Designing a nanobody against a cysteine-rich CPCC protein

How does a binder grip a surface where greasy side chains sit among charged ones? It has to cover the former without stripping water from the latter and leaving them unpartnered. That was the problem posed by our target, a cysteine-rich CPCC domain-containing protein from Burkholderiaceae.

Here is the target: MDLEYQCNCCDYFTVDARGEWEICPVCFWEDDGFGLDDLDSWSGANHGLTLRQARANFARIGACCEAMRSKVLPVEERGRYRYVPRQV

And here is the starting nanobody: EVQLLESGGGEVQPGGSLRLSCAASGFTVGDSEMSWYRQAPGKQREWVSHINIYGSTHYAESVKGRFTISRDNAKNTLYLQMSSLRAEDTAVYYCARMFVTRYGNTKVWGQGTLVTVKP

A model of the two together, with the target as the first chain:
């Protein structure tokens, strides 16, 4: 898959429209329009998580938060999406 | 089978109010990511409002303070309360259910209900 927008939590290209509250299948972050220039604002769509917290969670447990670990795309299926890691 | 049926559209004067309804079947509105979109003649469909499964609500800048999204889980119905209507709000309004697949987000659309704000 080659979707237009990169998820700001996990860096997989999983979003087809920015800021329409789509949920990333890889990490289950809900896209509320915050970008990497706003890592510390609380996201109401994501239970008050910040992007900084969500990105750290993804690196540690493979999901934006513990509650979503059972819902995320398994690691072996993530290769269907383009992935371009970003430093923050 | 997932179905969405919008109602409540009609003609209204500028400054007026309408309440749109979206009756859902085949799934539970309260457990779903739900949105309103609109499409004016000759324009692309645009996002209007969203309510997530936790009840958090969000609005396009053009409708903030004038529109309110809500749901009634007992009736399995999504609502859009529209007030202070303007000519630019004239459009066919659609409700949508979003769900996640391995290929990304998929939306199921209703048939739409027409809102006309007379000049």

I'll number residues sequentially along each chain, rather than by an antibody scheme. On the target, Trp21, Ile23, Pro25 and Phe28 offered nonpolar surface among the acids Glu20, Glu22 and Glu30, while Glu77 and Arg80 lay in a helix. Each trial mutated the best design so far, which I'll call the reference. All the structures and binding outcomes were estimated by computation, and none was measured.

1. When binder Gly30 to Ser in CDR1 and Asn105 to Pro in CDR3 were made, predicted binding got worse. Gly30 had no steady contact, whereas Asn105 had rested against target Glu22 and hydrogen-bonded to the Ile23 backbone. Proline cannot offer that side-chain bond, making it my suspect, but no reliable pose emerged to check.

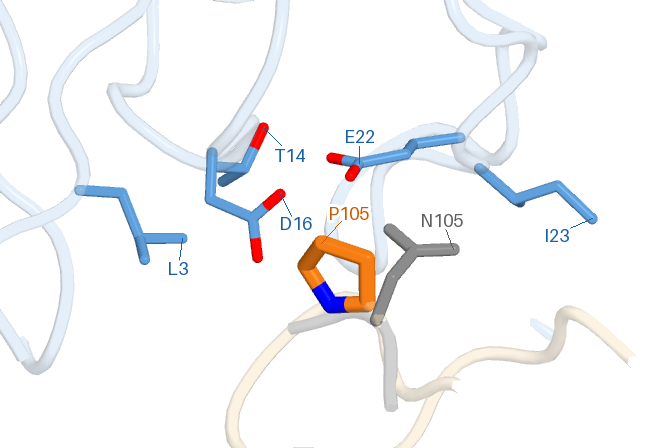
Binder Asn105 to Pro near target Glu22 and Ile23, with the old side chain gray, the new one orange and target residues blue. Dashes in these pictures mark polar contacts in a single prediction; a bond that most other predictions lack is treated as absent in the text.

2. Swapping in Glu33 to Val in CDR1 and Asn105 to His gave a weaker predicted binder. Glu33 had touched target Ile23, uncomfortably near the like charge of Glu30. Valine removed that charge, yet the complex could not be placed with confidence, so either mutation might have been responsible.

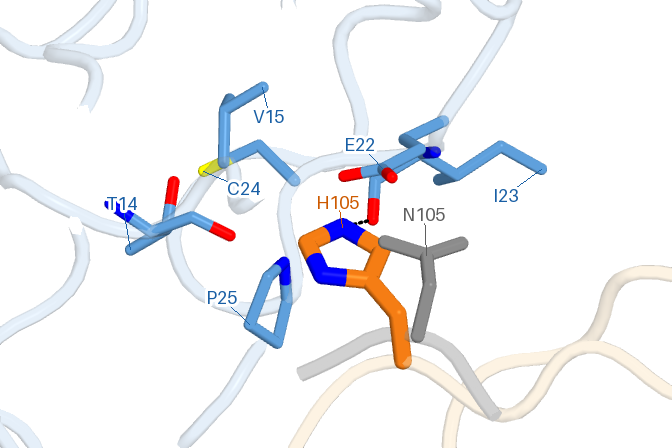
Binder Asn105 to His, with target Glu22, Ile23 and Pro25.

3. Carrying Arg102 to His and Tyr103 to Phe in CDR3, the binder was predicted to attach about as firmly, and the reference stayed. His102 escaped the repulsion from target Arg80, touched Leu73 and hydrogen-bonded to Glu77. Phe103 still met target Met1 but lost the backbone bond to Tyr81, so gains and losses may have cancelled.

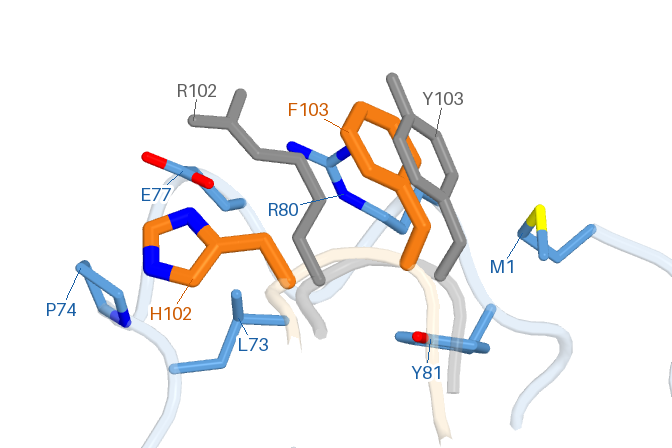
Binder Arg102 to His and Tyr103 to Phe, with target Met1, Leu73, Glu77, Arg80 and Tyr81.

4. With Asn52 to Tyr in CDR2 and Lys107 to Tyr in CDR3, the nanobody was expected to bind worse. Asn52 had hydrogen-bonded to the backbone of target Ala45, and Lys107 had formed a salt bridge with Glu22. The variant found no convincing pose, perhaps through added bulk, lost charge or both.

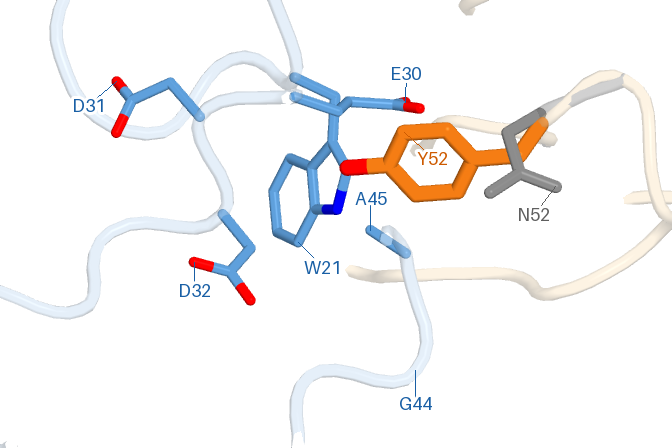
Binder Asn52 to Tyr, laid onto the reference pose near target Glu30 and Ala45.

5. Putting in Asn105 to Thr and Lys107 to Leu left a weaker binder in the model. Both original residues had engaged target Glu22. Threonine has less reach and leucine cannot pair with an acid, though without a dependable pose that explanation remained a guess.

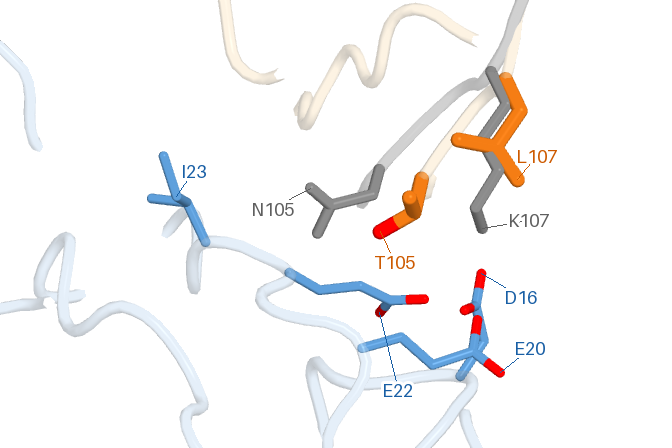
Binder Asn105 to Thr and Lys107 to Leu, overlaid on the reference pose beside target Glu22 and Ile23.

6. Bearing Glu33 to Asn and Asn52 to Pro, the binder was computed to hold less firmly. Its placement was uncertain. Proline removed the amide that had reached target Ala45 and may have distorted CDR2, outweighing any relief of repulsion at target Glu30.

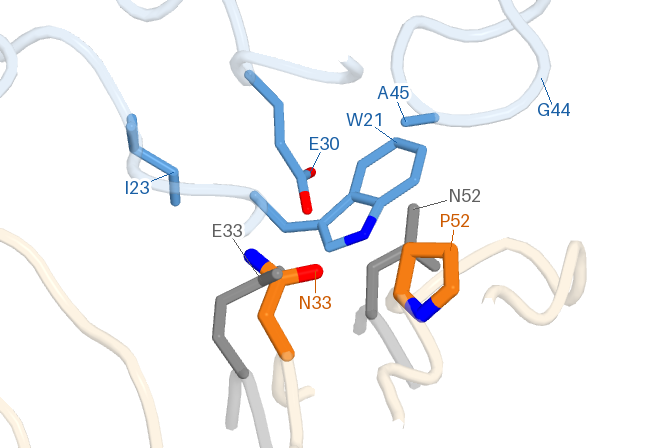
Binder Glu33 to Asn and Asn52 to Pro, with target Ile23, Glu30 and Ala45.

7. Once His50 to Leu in CDR2 and Val100 to Met in CDR3 were made, predicted binding fell. His50 had lain against target Trp21 and hydrogen-bonded to Glu30, while Val100 had nestled among Ile23, Pro25 and Phe28. Methionine may have been too long for that patch, but there was no trustworthy pose, and the two effects could not be separated.

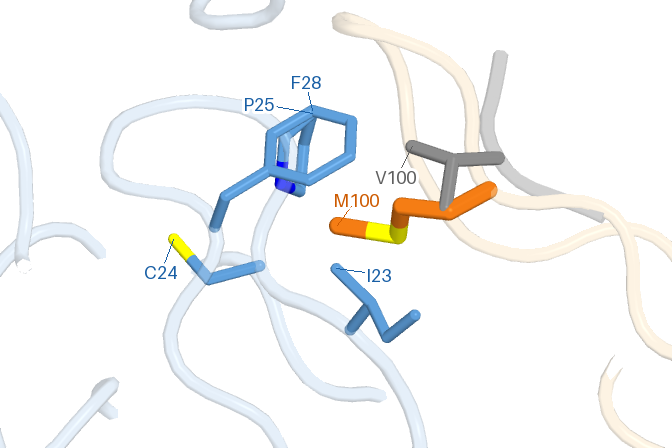
Binder Val100 to Met, laid onto the reference pose among target Ile23, Pro25 and Phe28.

8. Swapping in Arg102 to Trp and Tyr103 to Asn produced a stronger predicted binder, which became the reference. Where arginine had put a positive charge beside target Arg80, tryptophan spread across Leu73, Pro74, Glu77 and Arg80. Asn103 still touched target Met1 and added a hydrogen bond to Arg80, and both positions kept their backbone bonds to Tyr81. Together they seemed to turn a repelling neighbor into a partner.

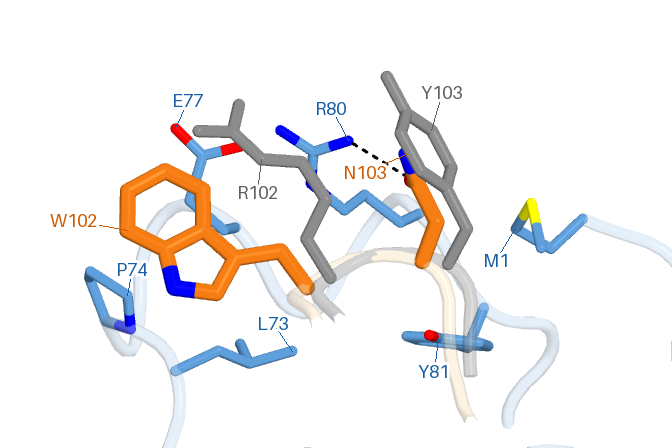
Binder Arg102 to Trp and Tyr103 to Asn, with target Leu73, Pro74, Glu77, Arg80 and Tyr81.

9. Carrying His50 to Lys and Val100 to Ile, the binder was expected to attach less firmly. Locally, things looked attractive: Lys50 formed a salt bridge with target Glu30 and bonded to the Trp21 backbone, and Ile100 kept valine's partners. Elsewhere, however, binder Tyr37 stopped packing against target Glu20, and binder Lys107 lost its bridge to Glu22. Accommodating the pair may have shifted the interface.

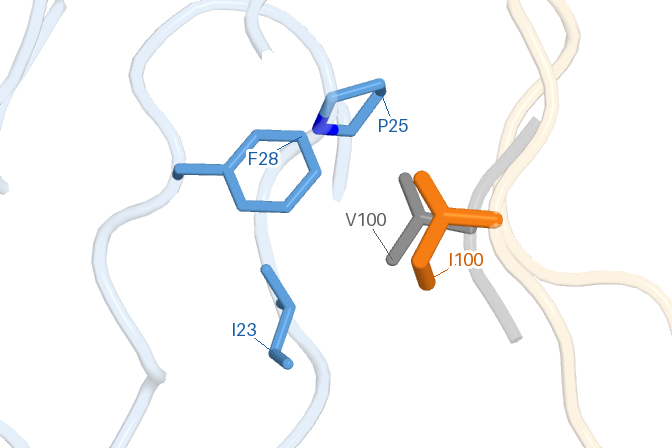
Binder Val100 to Ile, with target Ile23, Pro25 and Phe28.

10. When Tyr54 to Pro was made in CDR2, the nanobody was predicted to bind worse. The tyrosine had leaned on target His47, which proline only grazed, and binder His58 lost its hydrogen bond to target Trp21. Losing the aromatic ring and constraining the loop could both have mattered.

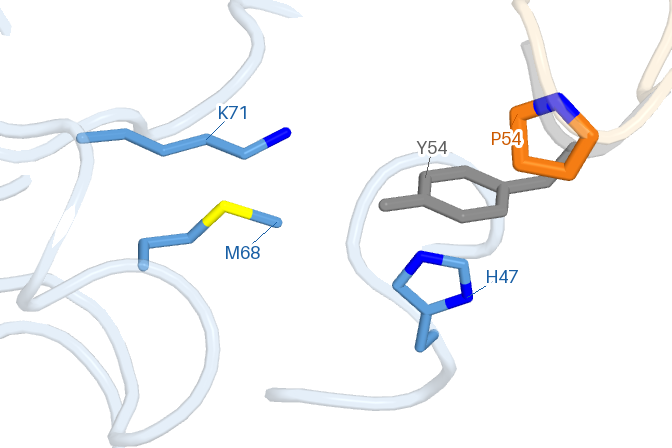
Binder Tyr54 to Pro, with target His47, Met68 and Lys71.

11. Introducing Asn52 to Trp gave a far weaker binder in the prediction. In this reference, Asn52 only brushed target Glu30 and Ala45, yet tryptophan yielded no credible complex. Light contact apparently did not mean there was room for a large ring.

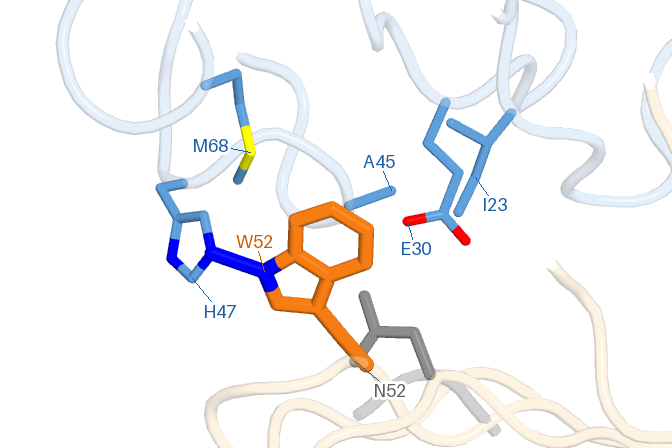
Binder Asn52 to Trp, with target Glu30, Ala45 and His47.

12. Carrying Glu33 to Gln, the binder was predicted to grip more firmly, and it became the reference. Glutamine has nearly glutamate's shape but is neutral and can donate hydrogen bonds. It kept the contact with target Ile23 and bonded to Glu30, so replacing repulsion with attraction probably explained the gain. Binder Asn52 also bonded to target Glu30 and the Ala45 backbone, while binder Lys107 switched its salt bridge from Glu22 to Glu20.

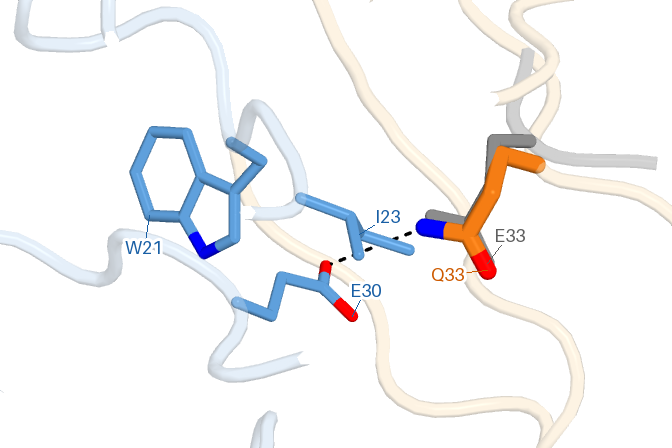
Binder Glu33 to Gln, with target Trp21, Ile23 and Glu30.

13. With His50 to Val and, in CDR3, Met98 to Asn, predicted binding improved, and both were carried forward. Val50 stayed against target Trp21 but gave up the bond to Glu30; Asn98 left Glu22 and scarcely reached Ile23. Binder His58 lost its bond to Trp21, and Lys107 its salt bridge. In return, binder Gln33 and Ser56 bonded to the backbones of target Trp21 and Gly44, respectively, and His58 met Ala45. The smaller pair may have let their neighbors settle closer, though neither could be credited alone.

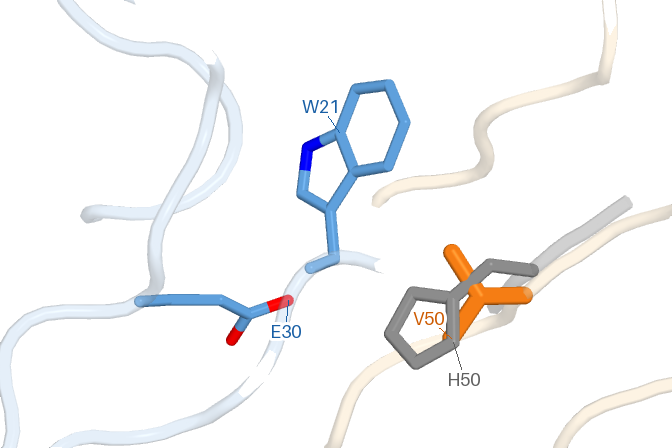
Binder His50 to Val, with target Trp21 and Glu30.

14. Swapping in His58 to Asn in CDR2 and Asn105 to Pro made a weaker modelled binder. Asn58 kept target Trp21 but lost Ala45, and Pro105 traded Glu22 and the Ile23 backbone bond for contact with Pro25. Despite new contacts elsewhere, including target Met68 and Lys71, the binder's framework loosened, with Tyr37 leaving Glu20 and Trp47 leaving Trp21.

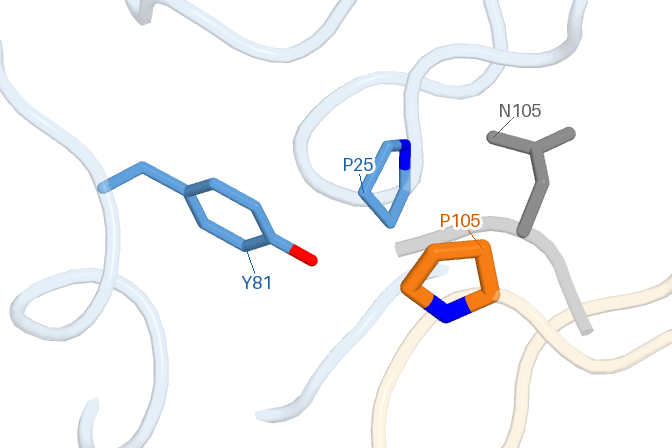
Binder Asn105 to Pro near target Pro25 and Tyr81, with the old binder laid onto the new pose.

15. Bearing Tyr54 to Leu, the binder was computed to attach far less firmly. Leucine still touched target His47 and Met68, so the local contacts did not explain the drop. The binder gained contacts with target Phe28 and Gly44, but its Tyr37 and Trp47 both let go of Glu20, suggesting a costly shift in its seating.

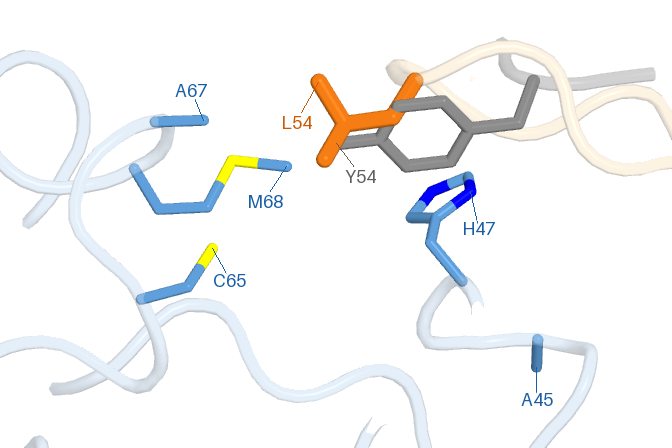
Binder Tyr54 to Leu, with target His47 and Met68.

16. When Val100 to Leu was made, predicted binding became far worse. Valine had fitted against target Ile23, Pro25 and Phe28, whereas leucine gave no reliable pose. Leucine is also hydrophobic, but it is longer and branches farther out, so this patch seemed to select for shape.

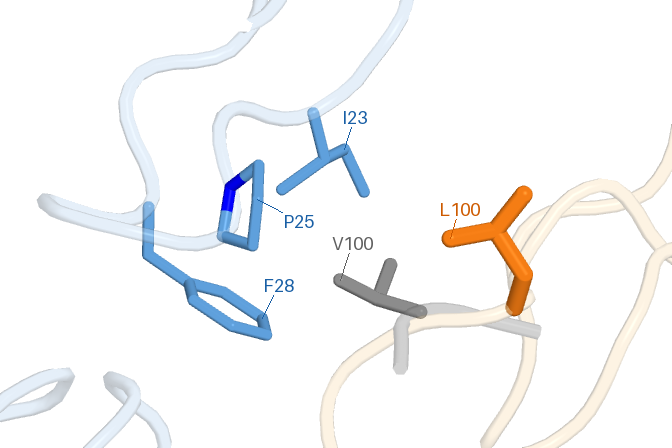
Binder Val100 to Leu, overlaid on the reference pose with target Ile23, Pro25 and Phe28.

The best design overall came from trial 13 and combined Glu33 to Gln, His50 to Val, Met98 to Asn, Arg102 to Trp and Tyr103 to Asn. Its interface was modelled with confidence, and it was predicted to bind far better than the start.

Here is its sequence: EVQLLESGGGEVQPGGSLRLSCAASGFTVGDSQMSWYRQAPGKQREWVSVINIYGSTHYAESVKGRFTISRDNAKNTLYLQMSSLRAEDTAVYYCARNFVTWNGNTKVWGQGTLVTVKP

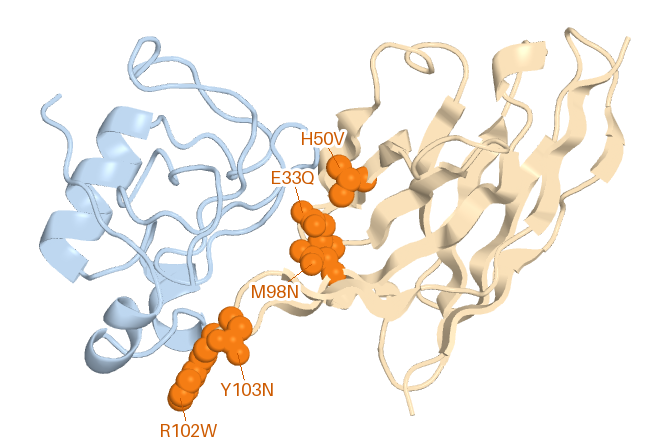
The whole final complex, with the target pale blue, the binder pale orange and side chains that differ from the start as orange spheres.

So what did this target want? In CDR3, the predictions favored compact valine at 100 against the hydrophobic patch, and a broad aromatic at 102 paired with a small amide at 103 around target Arg80. Backbone bonds from binder residues 102 to 104 held target Tyr81, while Asn105 held the Ile23 backbone. Near target Glu30, they favored neutral amides, Gln33 and Asn52, and they preferred tyrosine at 54 against target His47 and Met68. Smaller residues at 50 and 98 were favored as a pair, with binder Val50, His58 and Trp47 covering target Trp21, and Tyr37 bonding to Glu20.

The predictions argued against like charges facing target Glu30 or Arg80, large rings at binder position 52, anything bigger than valine at 100, and proline or leucine at 54. Every replacement of Asn105 also fared worse, although none was tried alone. And they repeatedly disfavored designs that gained new contacts while loosening the framework's hold on target Glu20.